The target is a DUF4286 family protein from an Alphaproteobacteria bacterium.

Target sequence: MIYTVEVRRIGGNLPSLMSQMRTWLDHSRFEPDAFRYSVGSPATTFRLDFKVEEEAVAFAKSFGGRILGSFDHARPAARASAAG

Starting binder: SKKEPVFIEFKPLSESAMKHKPAILRGGYRFLRYEIDGENVRATARVGRETLRLYFRATGQNVSSIDFEAFSLELLKVNVEMAIYFAERKPRPQ

All structures and binding changes here are computed predictions, not experimental observations.

L75→N/M82→V ranks worse than the starting binder. Originally, binder L75 rests against target L14 and Y37, and binder M82 against target R22 and F35. The variant has no reliable pose, but one polar and one shorter side chain probably weaken this helix's hydrophobic face.

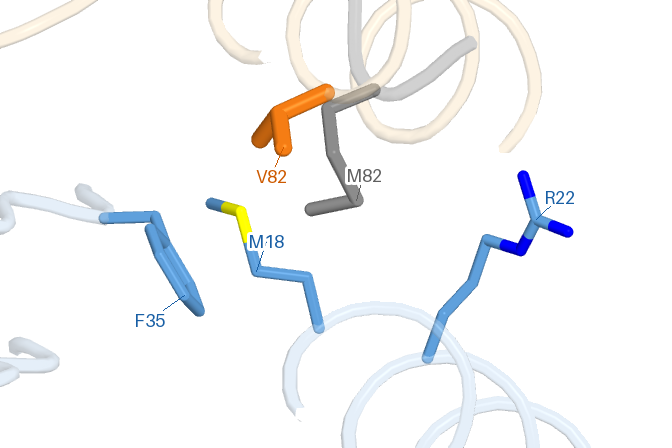
M82→V, with the old side chain gray, the new one orange, and target M18, R22 and F35 blue. Only one of the repeated predictions is pictured each time, with dashes for its possible hydrogen bonds; the text goes by what most predictions agree on, which may be fewer bonds.

F7→N/L75→I/N79→S/K90→R ranks far worse. Binder F7 normally spreads from a loop across target R36, Y37, S38, T45 and R47, while binder N79 hydrogen-bonds to target Y37. Asparagine seems too small and polar to replace the ring, though the variant's placement is uncertain and any swap could contribute.

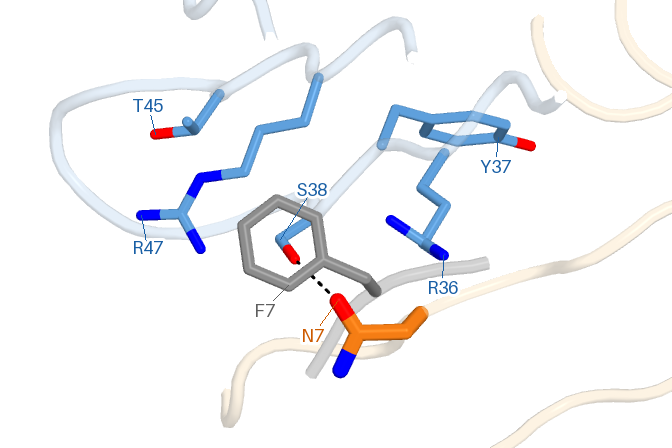
F7→N beside target R36, Y37, S38, T45 and R47.

With F7→S/M82→I, the design again ranks far worse. No dependable complex emerges. Serine presumably leaves the same target strands uncovered, and branched isoleucine may lack methionine's reach toward target R22 and F35.

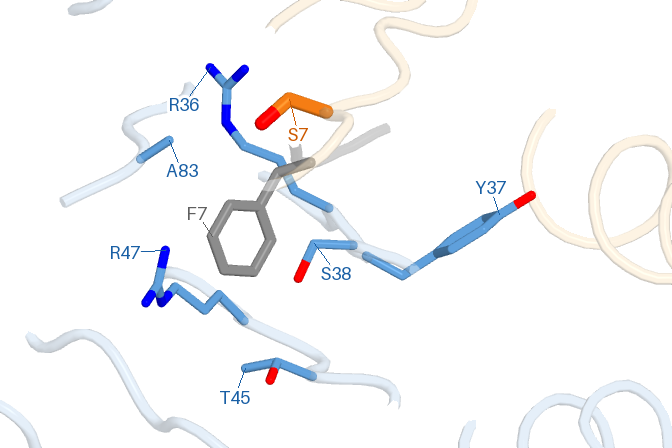
F7→S with nearby target residues, including R36, Y37 and R47.

F7→N/I8→W/L75→Y/R89→K ranks well below the start. Besides removing the loop's ring, it alters binder I8, which pairs backbones with target Y37, and binder R89, which forms a salt bridge with target D26. Bulky rings at binder positions 8 and 75 might crowd target Y37, but there is no trustworthy pose to check.

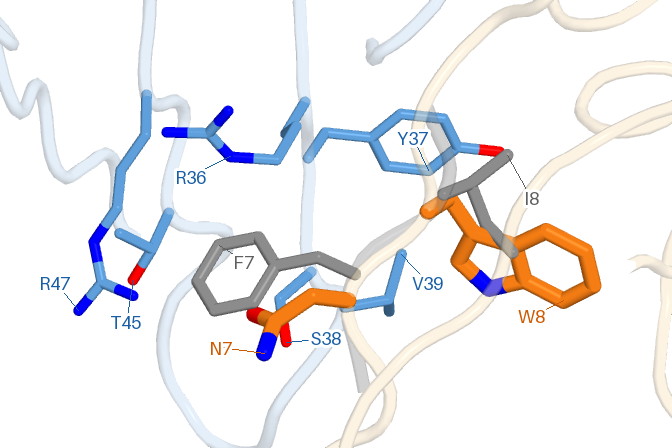
F7→N/I8→W along target R36 through V39, with T45 and R47.

E9→L/E74→A/Y85→F/F86→I ranks much worse. In the starting complex, binder E9 lies against target R36, binder Y85 against target R22, and binder F86 against target P32 and F35. The new contacts are uncertain; losing an acid beside an arginine and a ring from a nonpolar patch are both plausible costs.

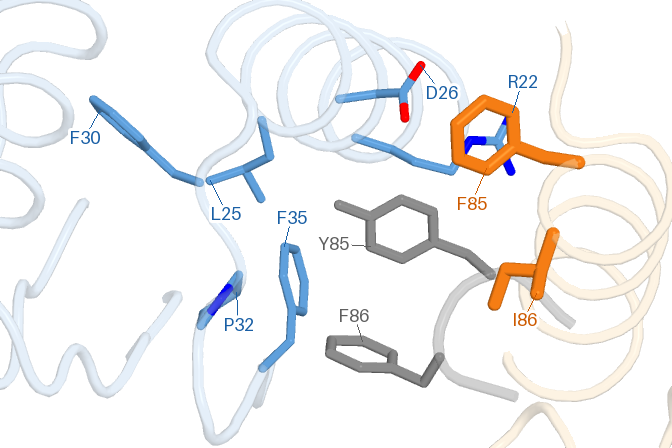
Y85→F/F86→I overlaid on the starting pose, near target R22, D26, P32 and F35.

The variant E9→W/E74→A/R89→E/R92→Y ranks far worse too. It removes the binder arginines that pair with target D26 and E31. The model cannot place it reliably, but glutamate at binder position 89 could turn attraction to target D26 into repulsion.

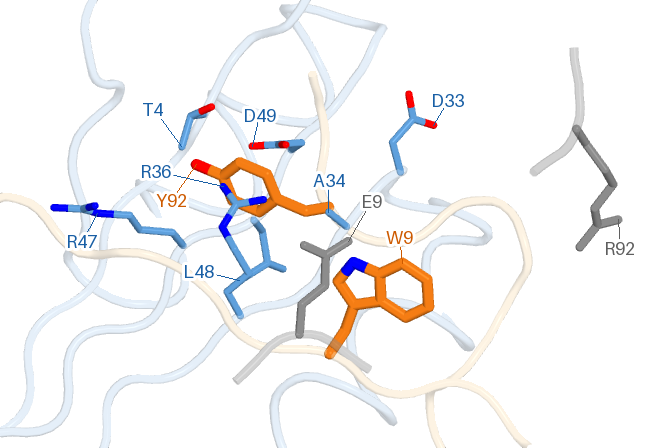
R92→Y/E9→W overlaid on the starting pose, near target D33, R36 and R47.

V78→E/M82→Y/R89→A/P91→L also ranks far worse. Binder V78 ordinarily sits on target P15 and M18, a nonpolar spot likely to disfavor a charge, and alanine cannot keep the salt bridge to target D26. Without a credible pose, the tyrosine's effect remains unclear.

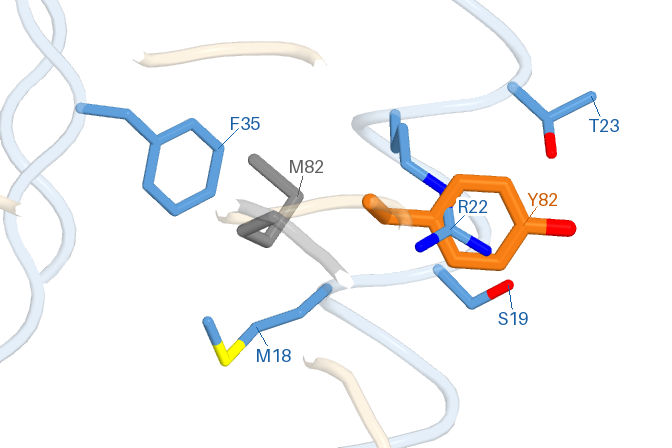
M82→Y overlaid on the starting pose, near target M18, R22 and F35.

F7→W/D37→N/M82→F/Y85→R ranks far better and becomes the parent sequence, the base for further swaps. Binder W7 covers the same target residues as before with a larger ring. Binder F82 keeps methionine's contacts with target R22 and F35 and adds M18 and L25, apparently filling the space between the target's helix and strand more fully. Binder R85 still leans on target R22, despite their like charges, and gains a salt bridge with target D26. Binder position 37 makes no lasting contact either way.

Elsewhere, binder L75, V78 and F86 gain packing, while binder E4 loses its salt bridge and F10 loses some packing. Fuller aromatic coverage and the new charge pair could explain the gain, but the swaps cannot be credited separately.

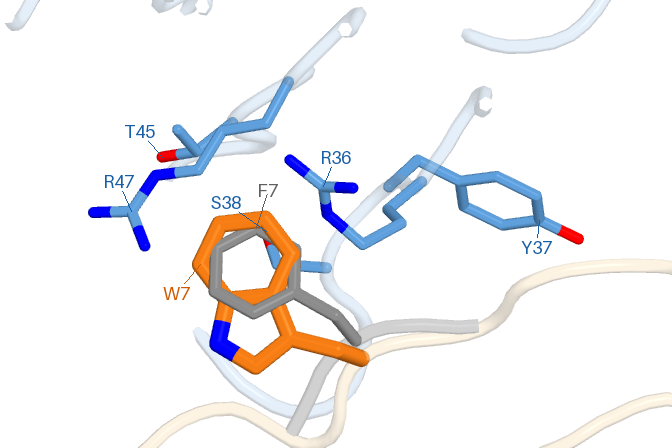
F7→W against target R36, Y37, S38, T45 and R47.

A23→K/N79→M ranks far worse than this new parent sequence. Binder N79 both touches and hydrogen-bonds to target Y37, whereas methionine only grazes target M18 and Y37. Binder position 23 has no steady contact before or after, so the lost hydrogen bond is the likelier cause. The binder's strand contacts also rearrange, releasing target V39 and gaining bonds to F35, R36 and S38.

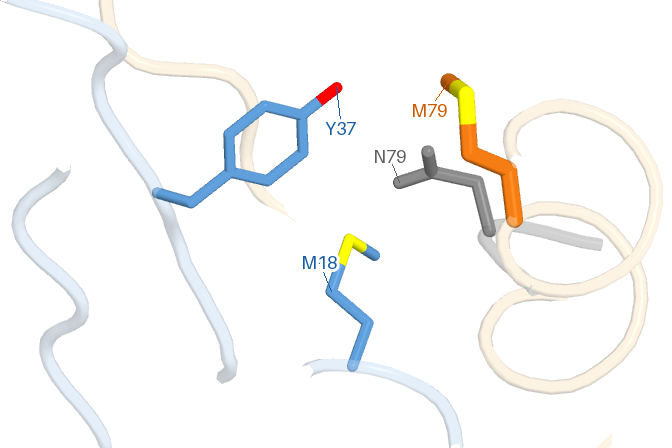
N79→M beside target M18 and Y37.

S64→E/R89→Q ranks far better, and both swaps join the parent sequence. Binder R89 by now only rests against target E31; glutamine keeps that contact and adds a hydrogen bond to the backbone of target P32. A shorter, neutral amide may suit this loop, although binder E64 could contribute without steadily touching the target.

Binder V6 and F10 also gain backbone hydrogen bonds to target S38 and F35, respectively, and binder E9 gains a salt bridge with target R36 as contacts with target V39 disappear. The same rearrangement occurs with A23→K/N79→M, so it cannot alone explain the improvement.

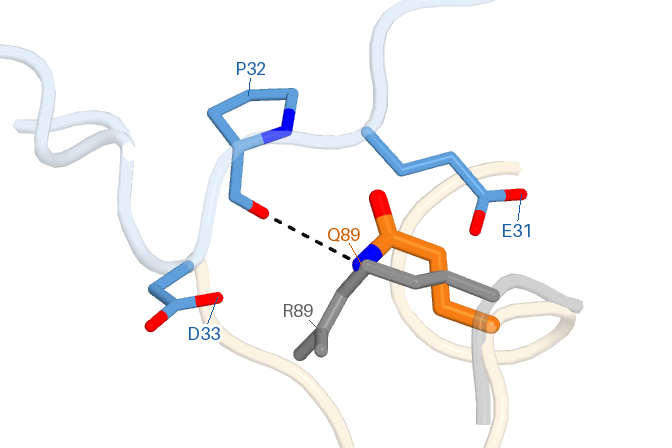
R89→Q beside target E31, P32 and D33.

V6→G/E81→D ranks much worse. Glycine keeps the backbone bond to target S38, and aspartate sits against target R22, which glutamate only brushed, so the local contacts don't explain the drop. Elsewhere, binder E9 loses its salt bridge and binder N79 its packing on target Y37. Added loop flexibility from glycine is one possibility.

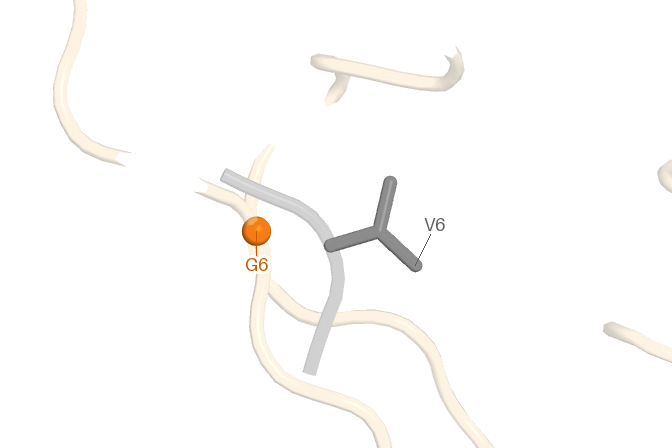
V6→G, with no target residue near enough to draw.

For P5→L/E9→R, the ranking is far worse. Binder P5 only skims target S38, but binder E9 pairs with target R36, where arginine would put two positive charges together. Repulsion is a reasonable guess, given no reliable pose, and losing proline may also loosen the loop.

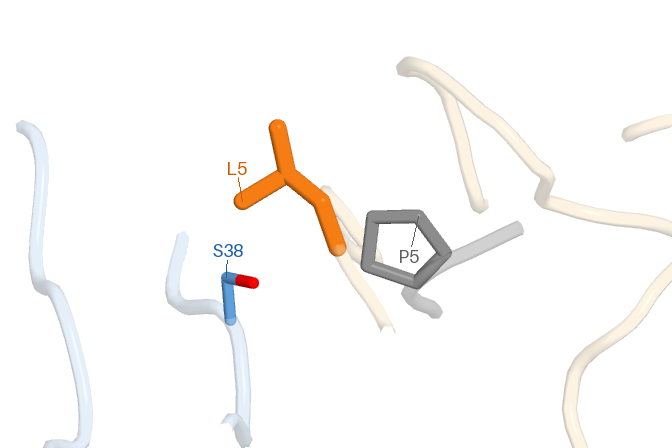
P5→L near target S38.

E74→V/L75→F ranks far below the parent sequence. Valine preserves the contact with target P15, but phenylalanine loses leucine's hold on target L14 and P15 and finds no steady replacement. The ring probably fits poorly despite being hydrophobic. The binder strand's salt bridge to target R36 and backbone bond to target F35 also disappear.

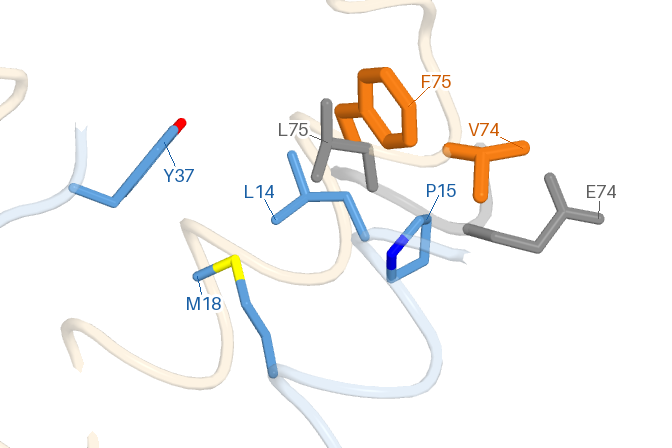
L75→F/E74→V with target L14, P15, M18 and Y37.

F10→E/V78→A/F82→H/R92→I ranks far worse. In the parent sequence, binder F10, V78 and F82 together cover target P15, M18 and F35, while binder R92 pairs with target D33. Charged, smaller or more polar replacements likely undermine that hydrophobic cluster, although the variant's binding geometry is unresolved.

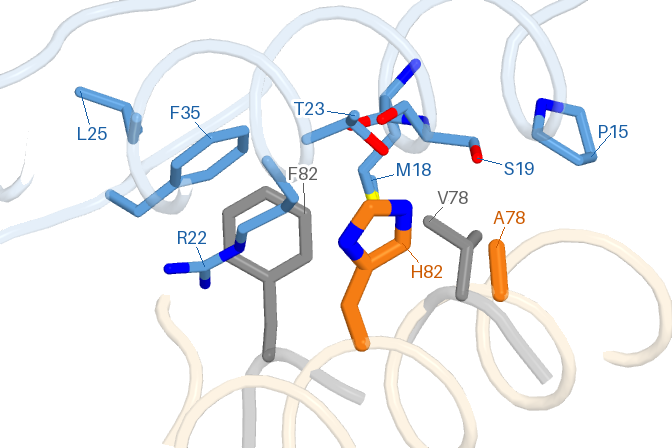
F82→H/V78→A near target P15, M18, R22 and F35.

V78→S/N79→Y comes out ranking much worse. Serine still touches target M18 and hydrogen-bonds to the backbone of target P15, but gives up valine's packing on P15 and S19. Tyrosine makes no stable contact, losing asparagine's bond to target Y37. Binder E9 and Q89 lose their polar links too, and the new hydrogen bond apparently cannot compensate.

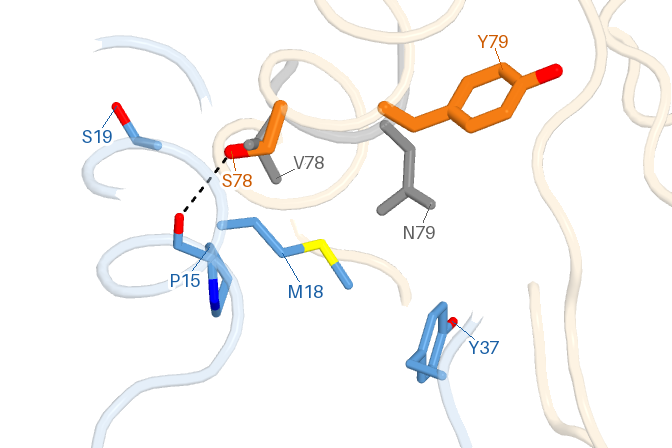
V78→S/N79→Y beside target P15, M18, S19 and Y37.

L75→I/N79→E/F82→Y/F86→Y ranks far worse. The binder shifts, with its I75 on target L14, M18 and Y37, and its E79 trading the bond to target Y37 for a salt bridge with R22. Binder Y82 retains only target R22, and binder Y86 moves from target P32, A34 and F35 to D26. Both rings thus leave target F35, perhaps because their hydroxyls are awkward to bury.

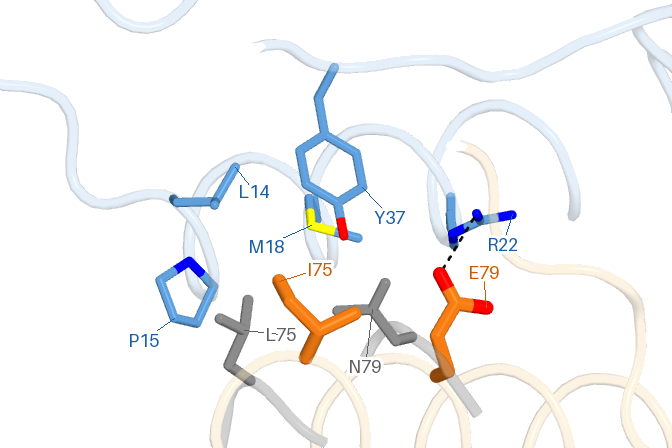
L75→I/N79→E with target L14, P15, M18, R22 and Y37.

F82→I/R92→I ranks far worse than the parent sequence. Isoleucine probably cannot span target M18, R22 and F35 as binder F82 does, and it cannot replace binder R92's salt bridge to target D33. The pose is uncertain, and the two effects cannot be separated.

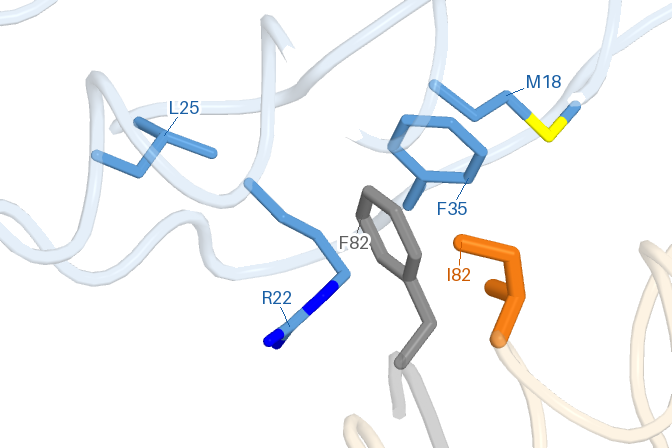
F82→I beside target M18, R22, L25 and F35.

The best design carries F7→W/D37→N/S64→E/M82→F/Y85→R/R89→Q and ranks far better than the start in predicted binding.

Its sequence: SKKEPVWIEFKPLSESAMKHKPAILRGGYRFLRYEINGENVRATARVGRETLRLYFRATGQNVESIDFEAFSLELLKVNVEFAIRFAEQKPRPQ

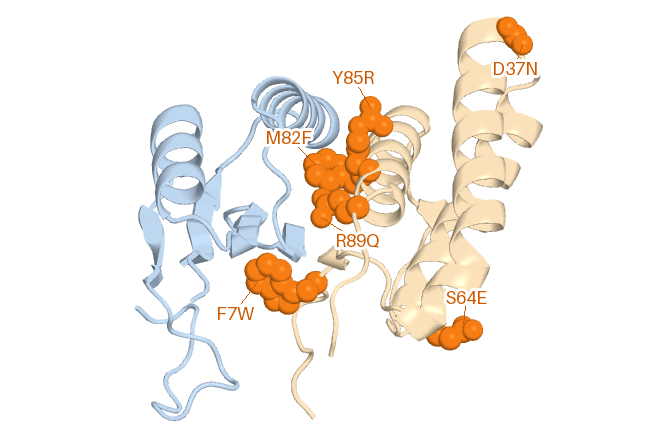
The whole final complex, with the target pale blue, the binder pale orange and the side chains changed from the start as orange spheres.

The predictions favor a binder that pairs a strand with target F35 through S38 and lays a hydrophobic helix beside it. Since every variant combines swaps, individual preferences remain inferences. Around the binder's strand, they point to a large aromatic at 7, hydrophobic I8 and F10, and an acid at 9 facing target R36. Along its helix, they favor leucine at 75 and valine at 78 near target P15, asparagine at 79 for target Y37, and phenylalanines at 82 and 86 around target F35. At the polar edge, binder R85, Q89 and R92 suit target D26, the P32 backbone and D33, respectively.

The binder changes that the predictions disfavor are small polar residues at 7, a positive charge at 9, rings at 75, replacement of N79, and polar or beta-branched substitutes for the helix's phenylalanines.